Side-chain requirements of a nanobody interface with a PqqD family protein

The surface covered by the binder consisted of an exposed stretch of β-strand, the loop leading into it and a neighbouring patch of helices. It belonged to a PqqD family protein from Methanosarcina mazei, and the binder was a nanobody of 122 residues. No assay was performed: the structures were predicted, and every gain or loss was judged by computation alone.

Target sequence: MSSNSEKEKMESYFYKIKSKRPEITALAWMADSHYNNIIIKIEGTGVKIVLDSIESSIWKLIFEGFITAEQLINFADENGFDMEKTVRILYNMEKEKIISLRSNSIWNEEV

Starting nanobody sequence: QVQLQESGGGLVQAGGSLRLSCAASGTIVGIVISGWYRQAPGKERELVASITIDGSTNYADSVKGRFTISRDNAKNTVYLQMNSLKPEDTAVYYCAVGLTITLSGRIIYDYWGQGTQVTVSS

This is the structural model for those sequences.
Amino acid sequence: MSSNSEKEKMESYFYKIKSKRPEITALAWMADSHYNNIIIKIEGTGVKIVLDSIESSIWKLIFEGFITAEQLINFADENGFDMEKTVRILYNMEKEKIISLRSNSIWNEEV
Amino acid sequence: QVQLQESGGGLVQAGGSLRLSCAASGTIVGIVISGWYRQAPGKERELVASITIDGSTNYADSVKGRFTISRDNAKNTVYLQMNSLKPEDTAVYYCAVGLTITLSGRIIYDYWGQGTQVTVSS
């Protein structure tokens, strides 16, 4: 029951972000060479966010730079990462303010 | 590096009160949660109470209404006020703090104290 409500929330989020460009906004992060985990330090607090292996793979895709979130999600799906989980990972990364999702501001013709 | 020093444990009669203190020193910037755990002989360590940096508290069902966790940020100290103590509360009490979270928000306790004995006699 709660999983259906969560799926609807992630579907709505996907449609909100699909044409936006994900961008890393964290100032300091590192890879743990032993576990292939990304560790992100939150600016000004000393708090650390540790990413698991799937989350770290998505992080690296964002770092490599895709045109839109939809393109990143589709690429991840084609490479074996569950699409719904990838959307949830982007949601949580935006919520933690370690990425941002940038609109194309050149053309503002749609409302 | 964070060091934690518990104090305030001891022997007390049932129905009595104790106040545990946990003083944090070292590199303490970034603590997102502080908590008290306990371990009785022959049992697994269990959460007693926790307090987040925003002040949200959580308690084990067995201690609700009797125990209160609080924090003094100026002294970098977390307290556990234990009232209406029962023999079942007899345990070693450990202070713990977390500075690391997962992406989904789960907190990882990075540092633990050495523990303080609480003994409640009948």

Residues were numbered sequentially along each chain, rather than by an antibody convention. At the outset, the nanobody's CDR3 loop lay along the target strand, with Leu99 and Ile101 making backbone hydrogen bonds, Thr100 packing against the strand and Leu103 reaching the helices. In CDR1, Gly30 made a backbone hydrogen bond to target Thr45, and Val32 rested on target Val47. A script chose the substitutions, all in the nanobody, and each design was built on and compared with the baseline, the best design up to that point.

(1) Val29 to His in CDR1, Ile53 to Ser in CDR2, and Leu99 to His and Ile101 to Lys in CDR3 together gave a predicted gain. Lys101 retained the backbone hydrogen bonds to target Lys48 and Val50 and the packing on Ile49, while adding packing on Val47 and a salt bridge with Glu96. Lysine plausibly suited the site because its hydrocarbon stem can cover nonpolar residues while its tip reaches an acid. His99 kept its backbone bond to target Lys48 and now packed against it too. Position 29 still only grazed target Thr45 and Gly46, and position 53 remained without stable contact. No single substitution could be credited, and all four entered the new baseline.

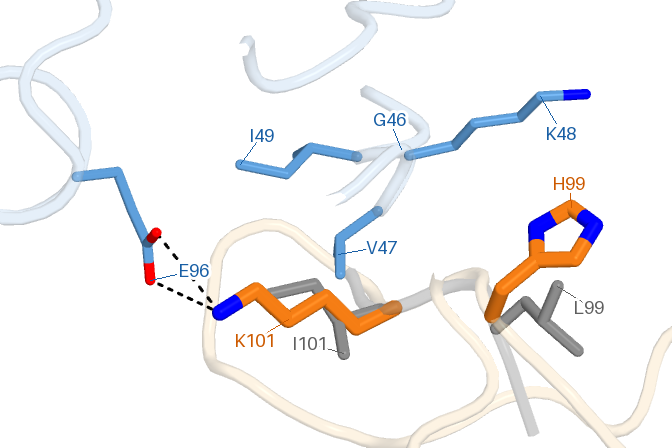
Ile101 to Lys and Leu99 to His beside target Val47, Lys48, Ile49 and Glu96, with old side chains in gray, new ones in orange and target residues in blue. Here and below, any dashes link polar atoms that lie close in one sampled model; the text goes by what most predictions agree on, which may be fewer bonds.

(2) Ser104 to Val, in CDR3, left the prediction essentially unchanged. Both the hydroxyl-bearing and the nonpolar side chain merely brushed target Asn92, which suggested that little depended on this contact. Lys101 lost its packing on target Val47 at no evident cost, and the baseline was retained.

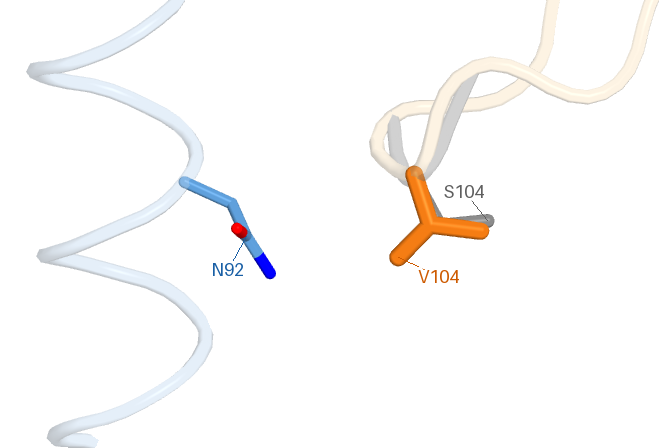
Ser104 to Val near target Asn92.

(3) Replacing Lys101 with Gly caused a large predicted loss. The lysine had combined strand pairing, nonpolar packing and the salt bridge with target Glu96, whereas the variant could not be placed reliably on the target. Glycine can still form backbone hydrogen bonds, but it has no side chain and makes a strand more flexible, and either property could have undermined the interface.

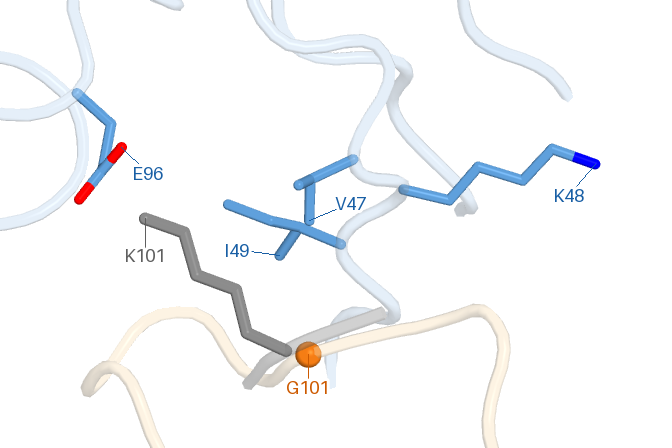
Lys101 to Gly with target Val47, Lys48, Ile49 and Glu96.

(4) His99 to Gln, Thr102 to Glu, Leu103 to His and Ser104 to Pro, all in CDR3, also produced a large predicted loss. No dependable binding geometry emerged. Leu103 had nestled among target Ile49, Leu51, Glu55, Ile89, Asn92 and Met93, a largely nonpolar pocket that a polar histidine might fill poorly. Proline could also have distorted the loop, and the effects could not be separated.

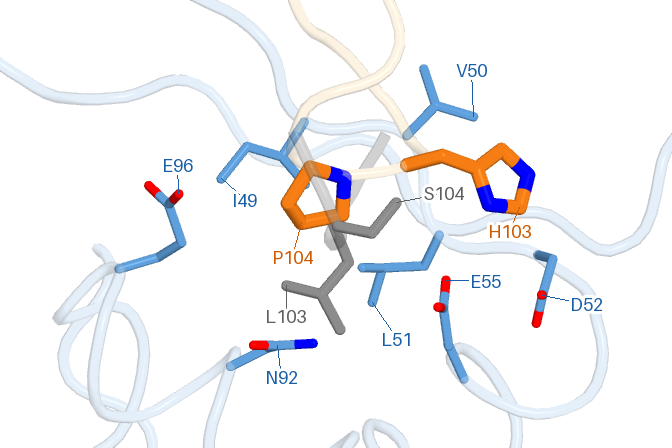
Leu103 to His and Ser104 to Pro, laid onto the baseline pose, near target Ile49, Leu51, Glu55 and Asn92.

(5) Gly30 to Asn with His99 to Tyr was predicted to be neutral. In place of the backbone-to-backbone bond of Gly30, Asn30 hydrogen-bonded through its side chain to the backbone of target Thr45 and packed on that residue. Tyr99 preserved the backbone bond to target Lys48 but not the packing, and Lys101 again left target Val47. These small exchanges may have balanced, and neither substitution was kept.

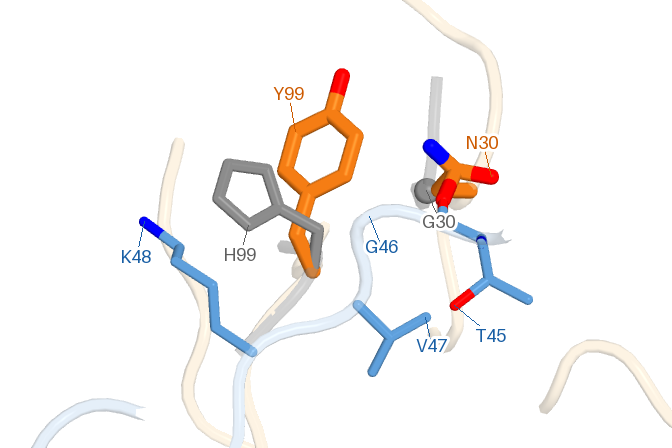
His99 to Tyr and Gly30 to Asn along target Thr45, Gly46, Val47 and Lys48.

(6) With Gly30 to Ser and Thr100 to Arg, there was no appreciable predicted change. Ser30 made no lasting contact, so the bond to target Thr45 appeared dispensable. Arg100 still packed on target Val50, as a long aliphatic stem can, but gave up the threonine's contact with the like-charged Lys48. The baseline stood.

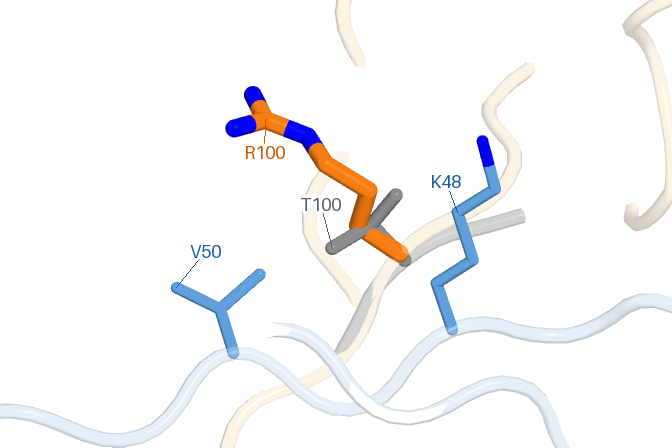
Thr100 to Arg beside target Lys48 and Val50.

(7) Thr102 to Tyr combined with Leu103 to Ala led to a large predicted loss. The placement of the nanobody became uncertain. Alanine would leave most of the leucine's pocket empty, while tyrosine introduced a bulky ring where threonine had only skimmed target Ile49 and Val50. Either could have been responsible.

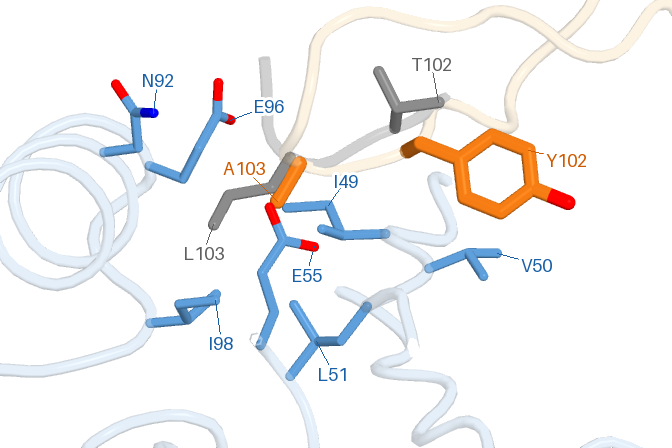
Leu103 to Ala and Thr102 to Tyr near target Ile49, Val50, Leu51, Glu55 and Asn92.

(8) Gly30 to Asn paired with Leu103 to Thr resulted in a predicted loss. Asn30 had no persistent contact this time. Thr103 formed a hydrogen bond with target Glu55 but surrendered the leucine's packing throughout the pocket. Since Asn30 had been tolerated in design 5, the likelier explanation was that a polar contact could not compensate for the lost nonpolar burial.

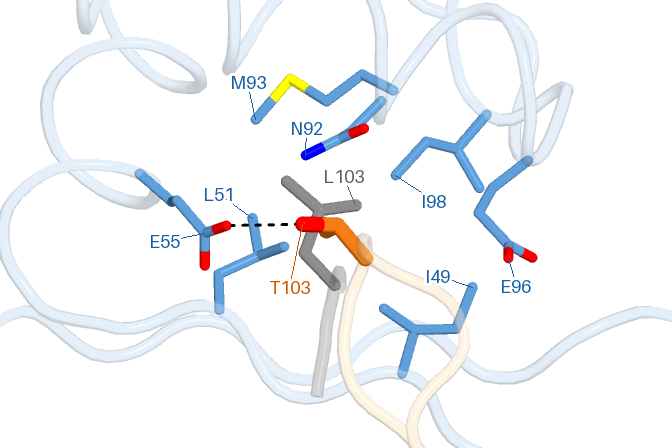
Leu103 to Thr among target Ile49, Leu51, Glu55, Asn92 and Met93.

(9) Thr102 to Ile, made alone, brought a large predicted loss. Threonine had touched target Ile49 and Val50 only lightly, yet its replacement by another β-branched residue left no credible model of the complex. The contacts did not explain this. Lying between Lys101 and Leu103, the threonine may have helped to shape the loop that presented them.

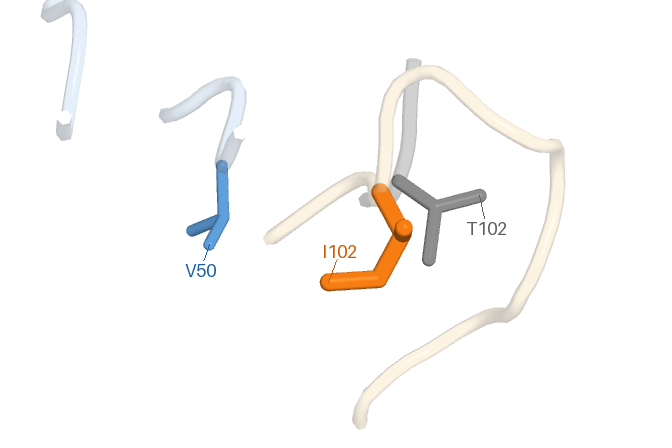
Thr102 to Ile next to target Val50.

(10) The combination of His29 to Asn, Gly30 to Gln, Thr100 to Ile and Leu103 to Phe incurred a large predicted loss. No trustworthy pose remained to be examined. Phenylalanine preserved the nonpolar character of position 103, but its rigid ring may not have fitted the space between the target's strand and helices. The other three substitutions could also have contributed.

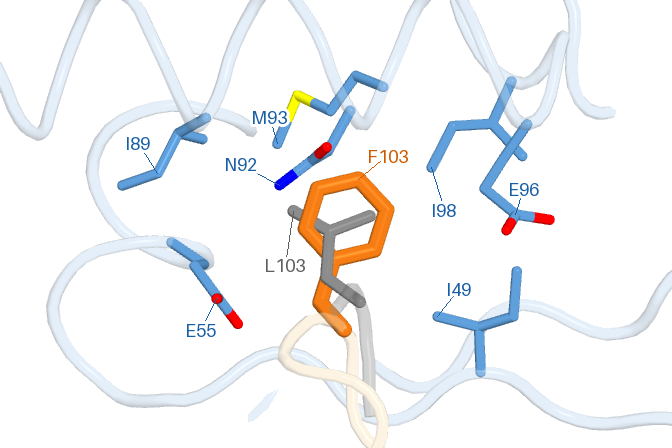
Leu103 to Phe among target Ile49, Glu55, Ile89, Asn92 and Met93.

(11) Gly30 to Asn by itself yielded neither a predicted gain nor a loss, and was not adopted. The backbone bond to target Thr45 disappeared, with no stable contact in its place. This confirmed the tolerance of position 30 in the models and pointed to Thr103 as the source of the loss in design 8.

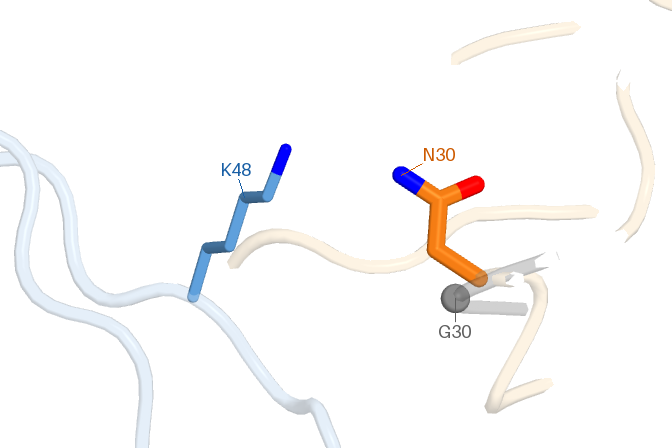
Gly30 to Asn near target Lys48, with the old binder laid onto the new pose.

(12) For His29 to Leu, Gly30 to Asp, Leu103 to Pro and Ser104 to Leu, the outcome was a large predicted loss. The nanobody lacked a well-defined position on the target. Positions 29 and 104 had been peripheral, and the bond at position 30 expendable, so suspicion fell on Pro103, which would both shorten the reach into the pocket and constrain the backbone. Its effect was not isolated.

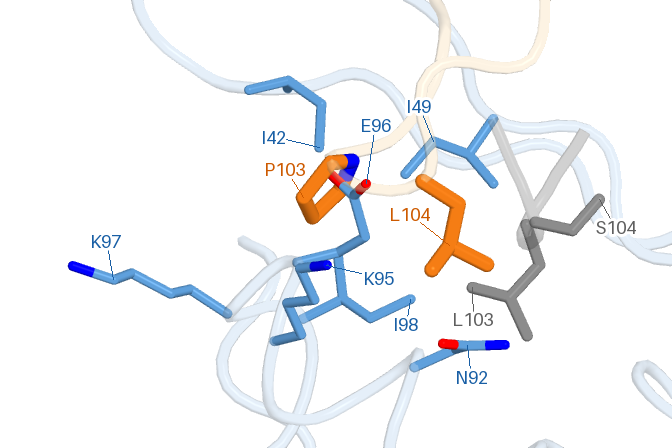
Leu103 to Pro and Ser104 to Leu, laid onto the baseline pose, near target Ile49, Asn92, Lys95 and Glu96.

(13) Thr100 to Asn, Thr102 to Ser, Leu103 to Phe and Ser104 to Asn likewise amounted to a large predicted loss. Again the complex could not be modelled with confidence. The design shared Phe103 with design 10, but it also altered the sensitive Thr102 and replaced the threonine that had packed on target Lys48 and Val50, leaving several possible causes.

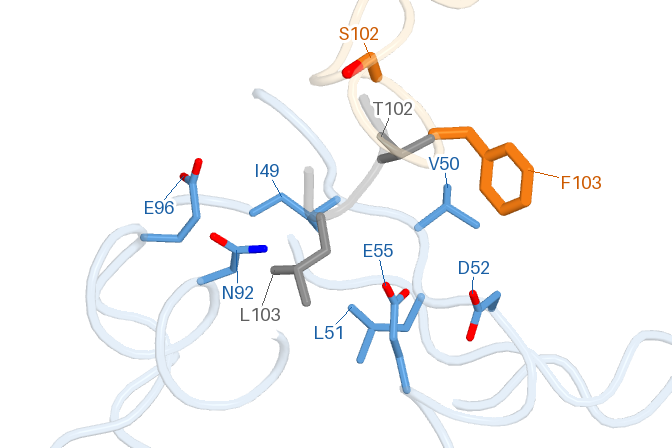
Leu103 to Phe and Thr102 to Ser, laid onto the baseline pose, near target Ile49, Val50, Leu51 and Glu55.

(14) Ile107 to Tyr, further along CDR3, produced a large predicted gain. Neither residue made sustained contact with the target, and Lys101 even lost its packing on target Val47, so the contacts offered no explanation. The aromatic ring may have stabilised the loop's binding conformation from within the nanobody. Tyr107 was carried into the new baseline.

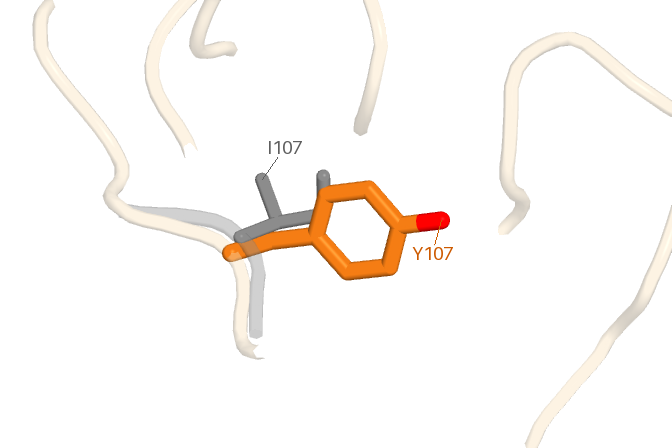
Ile107 to Tyr, with no target residue close enough to be drawn.

(15) Introducing His99 to Asp, Thr100 to Ile, Thr102 to Asn and Ile108 to Leu gave a large predicted loss. No reliable pose was found. His99 and Thr100 had lain against target Lys48, whereas Thr102 and Ile108 had only marginal contact with the strand. Design 9 made the replacement of Thr102 a plausible cause, though not a demonstrated one.

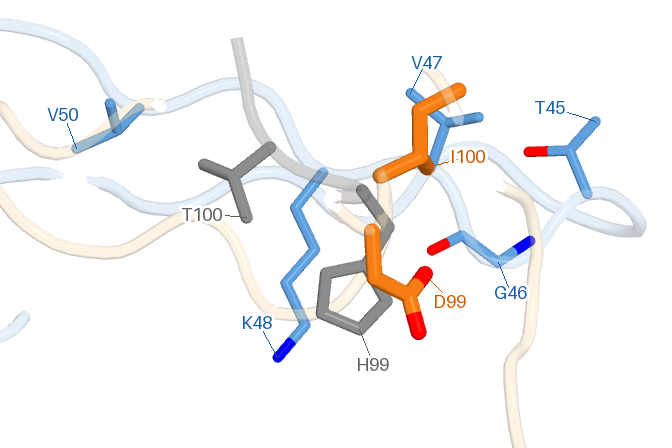
Thr100 to Ile and His99 to Asp, laid onto the baseline pose, along target Gly46, Val47, Lys48 and Val50.

(16) The single substitution Leu103 to Tyr carried a large predicted loss. Leucine had packed on target Ile49, Leu51, Glu55, Asn92 and Met93, whereas tyrosine left the binding mode unresolved. Together with the smaller and more polar replacements, this suggested a pocket selective for shape as well as hydrophobicity, in which extra bulk was no advantage.

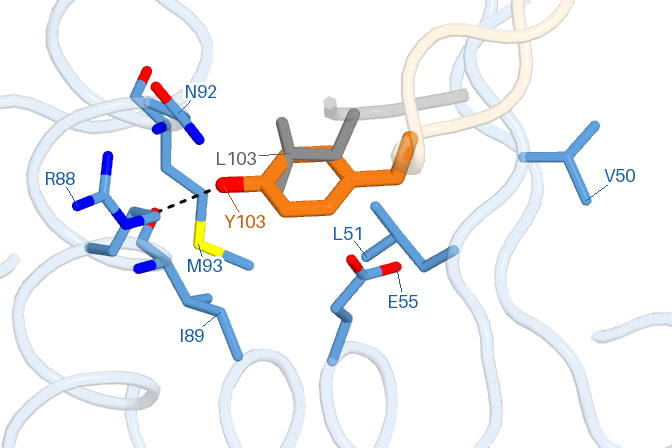
Leu103 to Tyr among target Leu51, Glu55, Ile89, Asn92 and Met93.

(17) Val32 to Leu in CDR1, together with Ser104 to Val, gave a predicted gain. Leu32 packed on target Val47 as the valine had, and its greater length may have improved the nonpolar fit. Val104 lightly touched target Asn92, where serine had by then no stable contact, and Leu103 lost its packing on target Ile49. The neutral result of design 2 hinted that Leu32 mattered more, although that comparison used an earlier baseline. Both substitutions were carried forward.

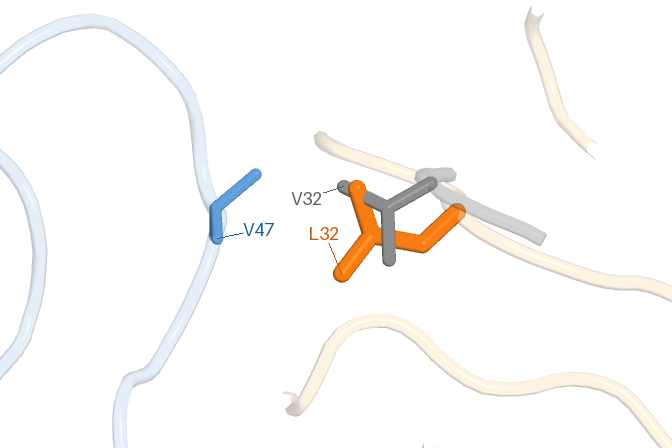
Val32 to Leu against target Val47.

(18) His99 to Glu led to a predicted loss. Glutamate kept the backbone bond to target Lys48 and formed a salt bridge with it, but forfeited the histidine's packing on that lysine and a hydrogen bond that His99 now made to the backbone of target Gly46. A glutamate carboxylate cannot donate such a bond, and the new ion pair, perhaps weakened by exposure to solvent, apparently did not make up the difference.

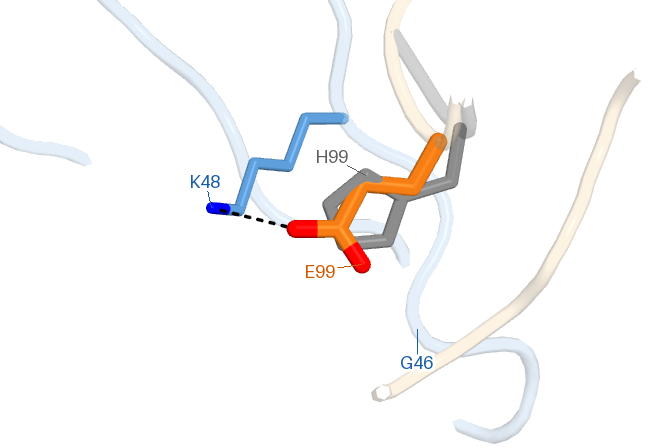
His99 to Glu beside target Gly46 and Lys48.

(19) His99 to Trp, Lys101 to Trp, Thr102 to Met and Leu103 to Tyr resulted in a large predicted loss. No convincing complex was obtained with these larger side chains along the core of the interface. Trp101 could not reproduce the salt bridge with target Glu96, and Tyr103 had already been damaging alone, so little could be learned about the individual substitutions.

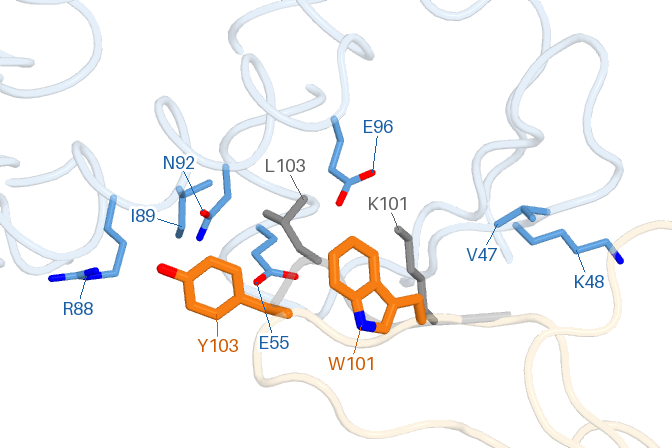
Lys101 to Trp and Leu103 to Tyr, laid onto the baseline pose, near target Val47, Glu55, Ile89, Asn92 and Glu96.

Design 17 was therefore the best overall, with a confidently modelled interface and a large predicted gain over the starting nanobody. It carried Val29 to His, Val32 to Leu, Ile53 to Ser, Leu99 to His, Ile101 to Lys, Ser104 to Val and Ile107 to Tyr.

Final nanobody sequence: QVQLQESGGGLVQAGGSLRLSCAASGTIHGILISGWYRQAPGKERELVASITSDGSTNYADSVKGRFTISRDNAKNTVYLQMNSLKPEDTAVYYCAVGHTKTLVGRYIYDYWGQGTQVTVSS

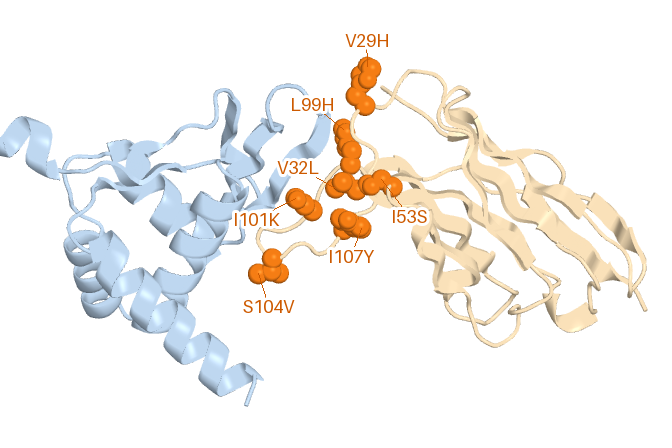
The final complex, with the target in pale blue, the nanobody in pale orange and side chains that differ from the start as orange spheres.

For this target, the predictions favored a CDR3 that paired its backbone with target Lys48 and Val50 and placed a leucine at position 103, against target Leu51, Glu55, Ile89, Asn92 and Met93. They favored a long, positively charged side chain at 101, able to cover target Ile49 and reach Glu96, and a histidine at 99 that could hydrogen-bond to target Gly46. Position 100 accepted threonine or arginine against target Val50, and leucine at 32 suited target Val47. Thr102 and Tyr107 were preferred despite little or no direct contact, whereas position 30 tolerated glycine, serine or asparagine. The predictions argued against glycine at 101, against replacing Thr102, against small, polar or aromatic residues at 103, and against trading existing contacts for a lone hydrogen bond or salt bridge.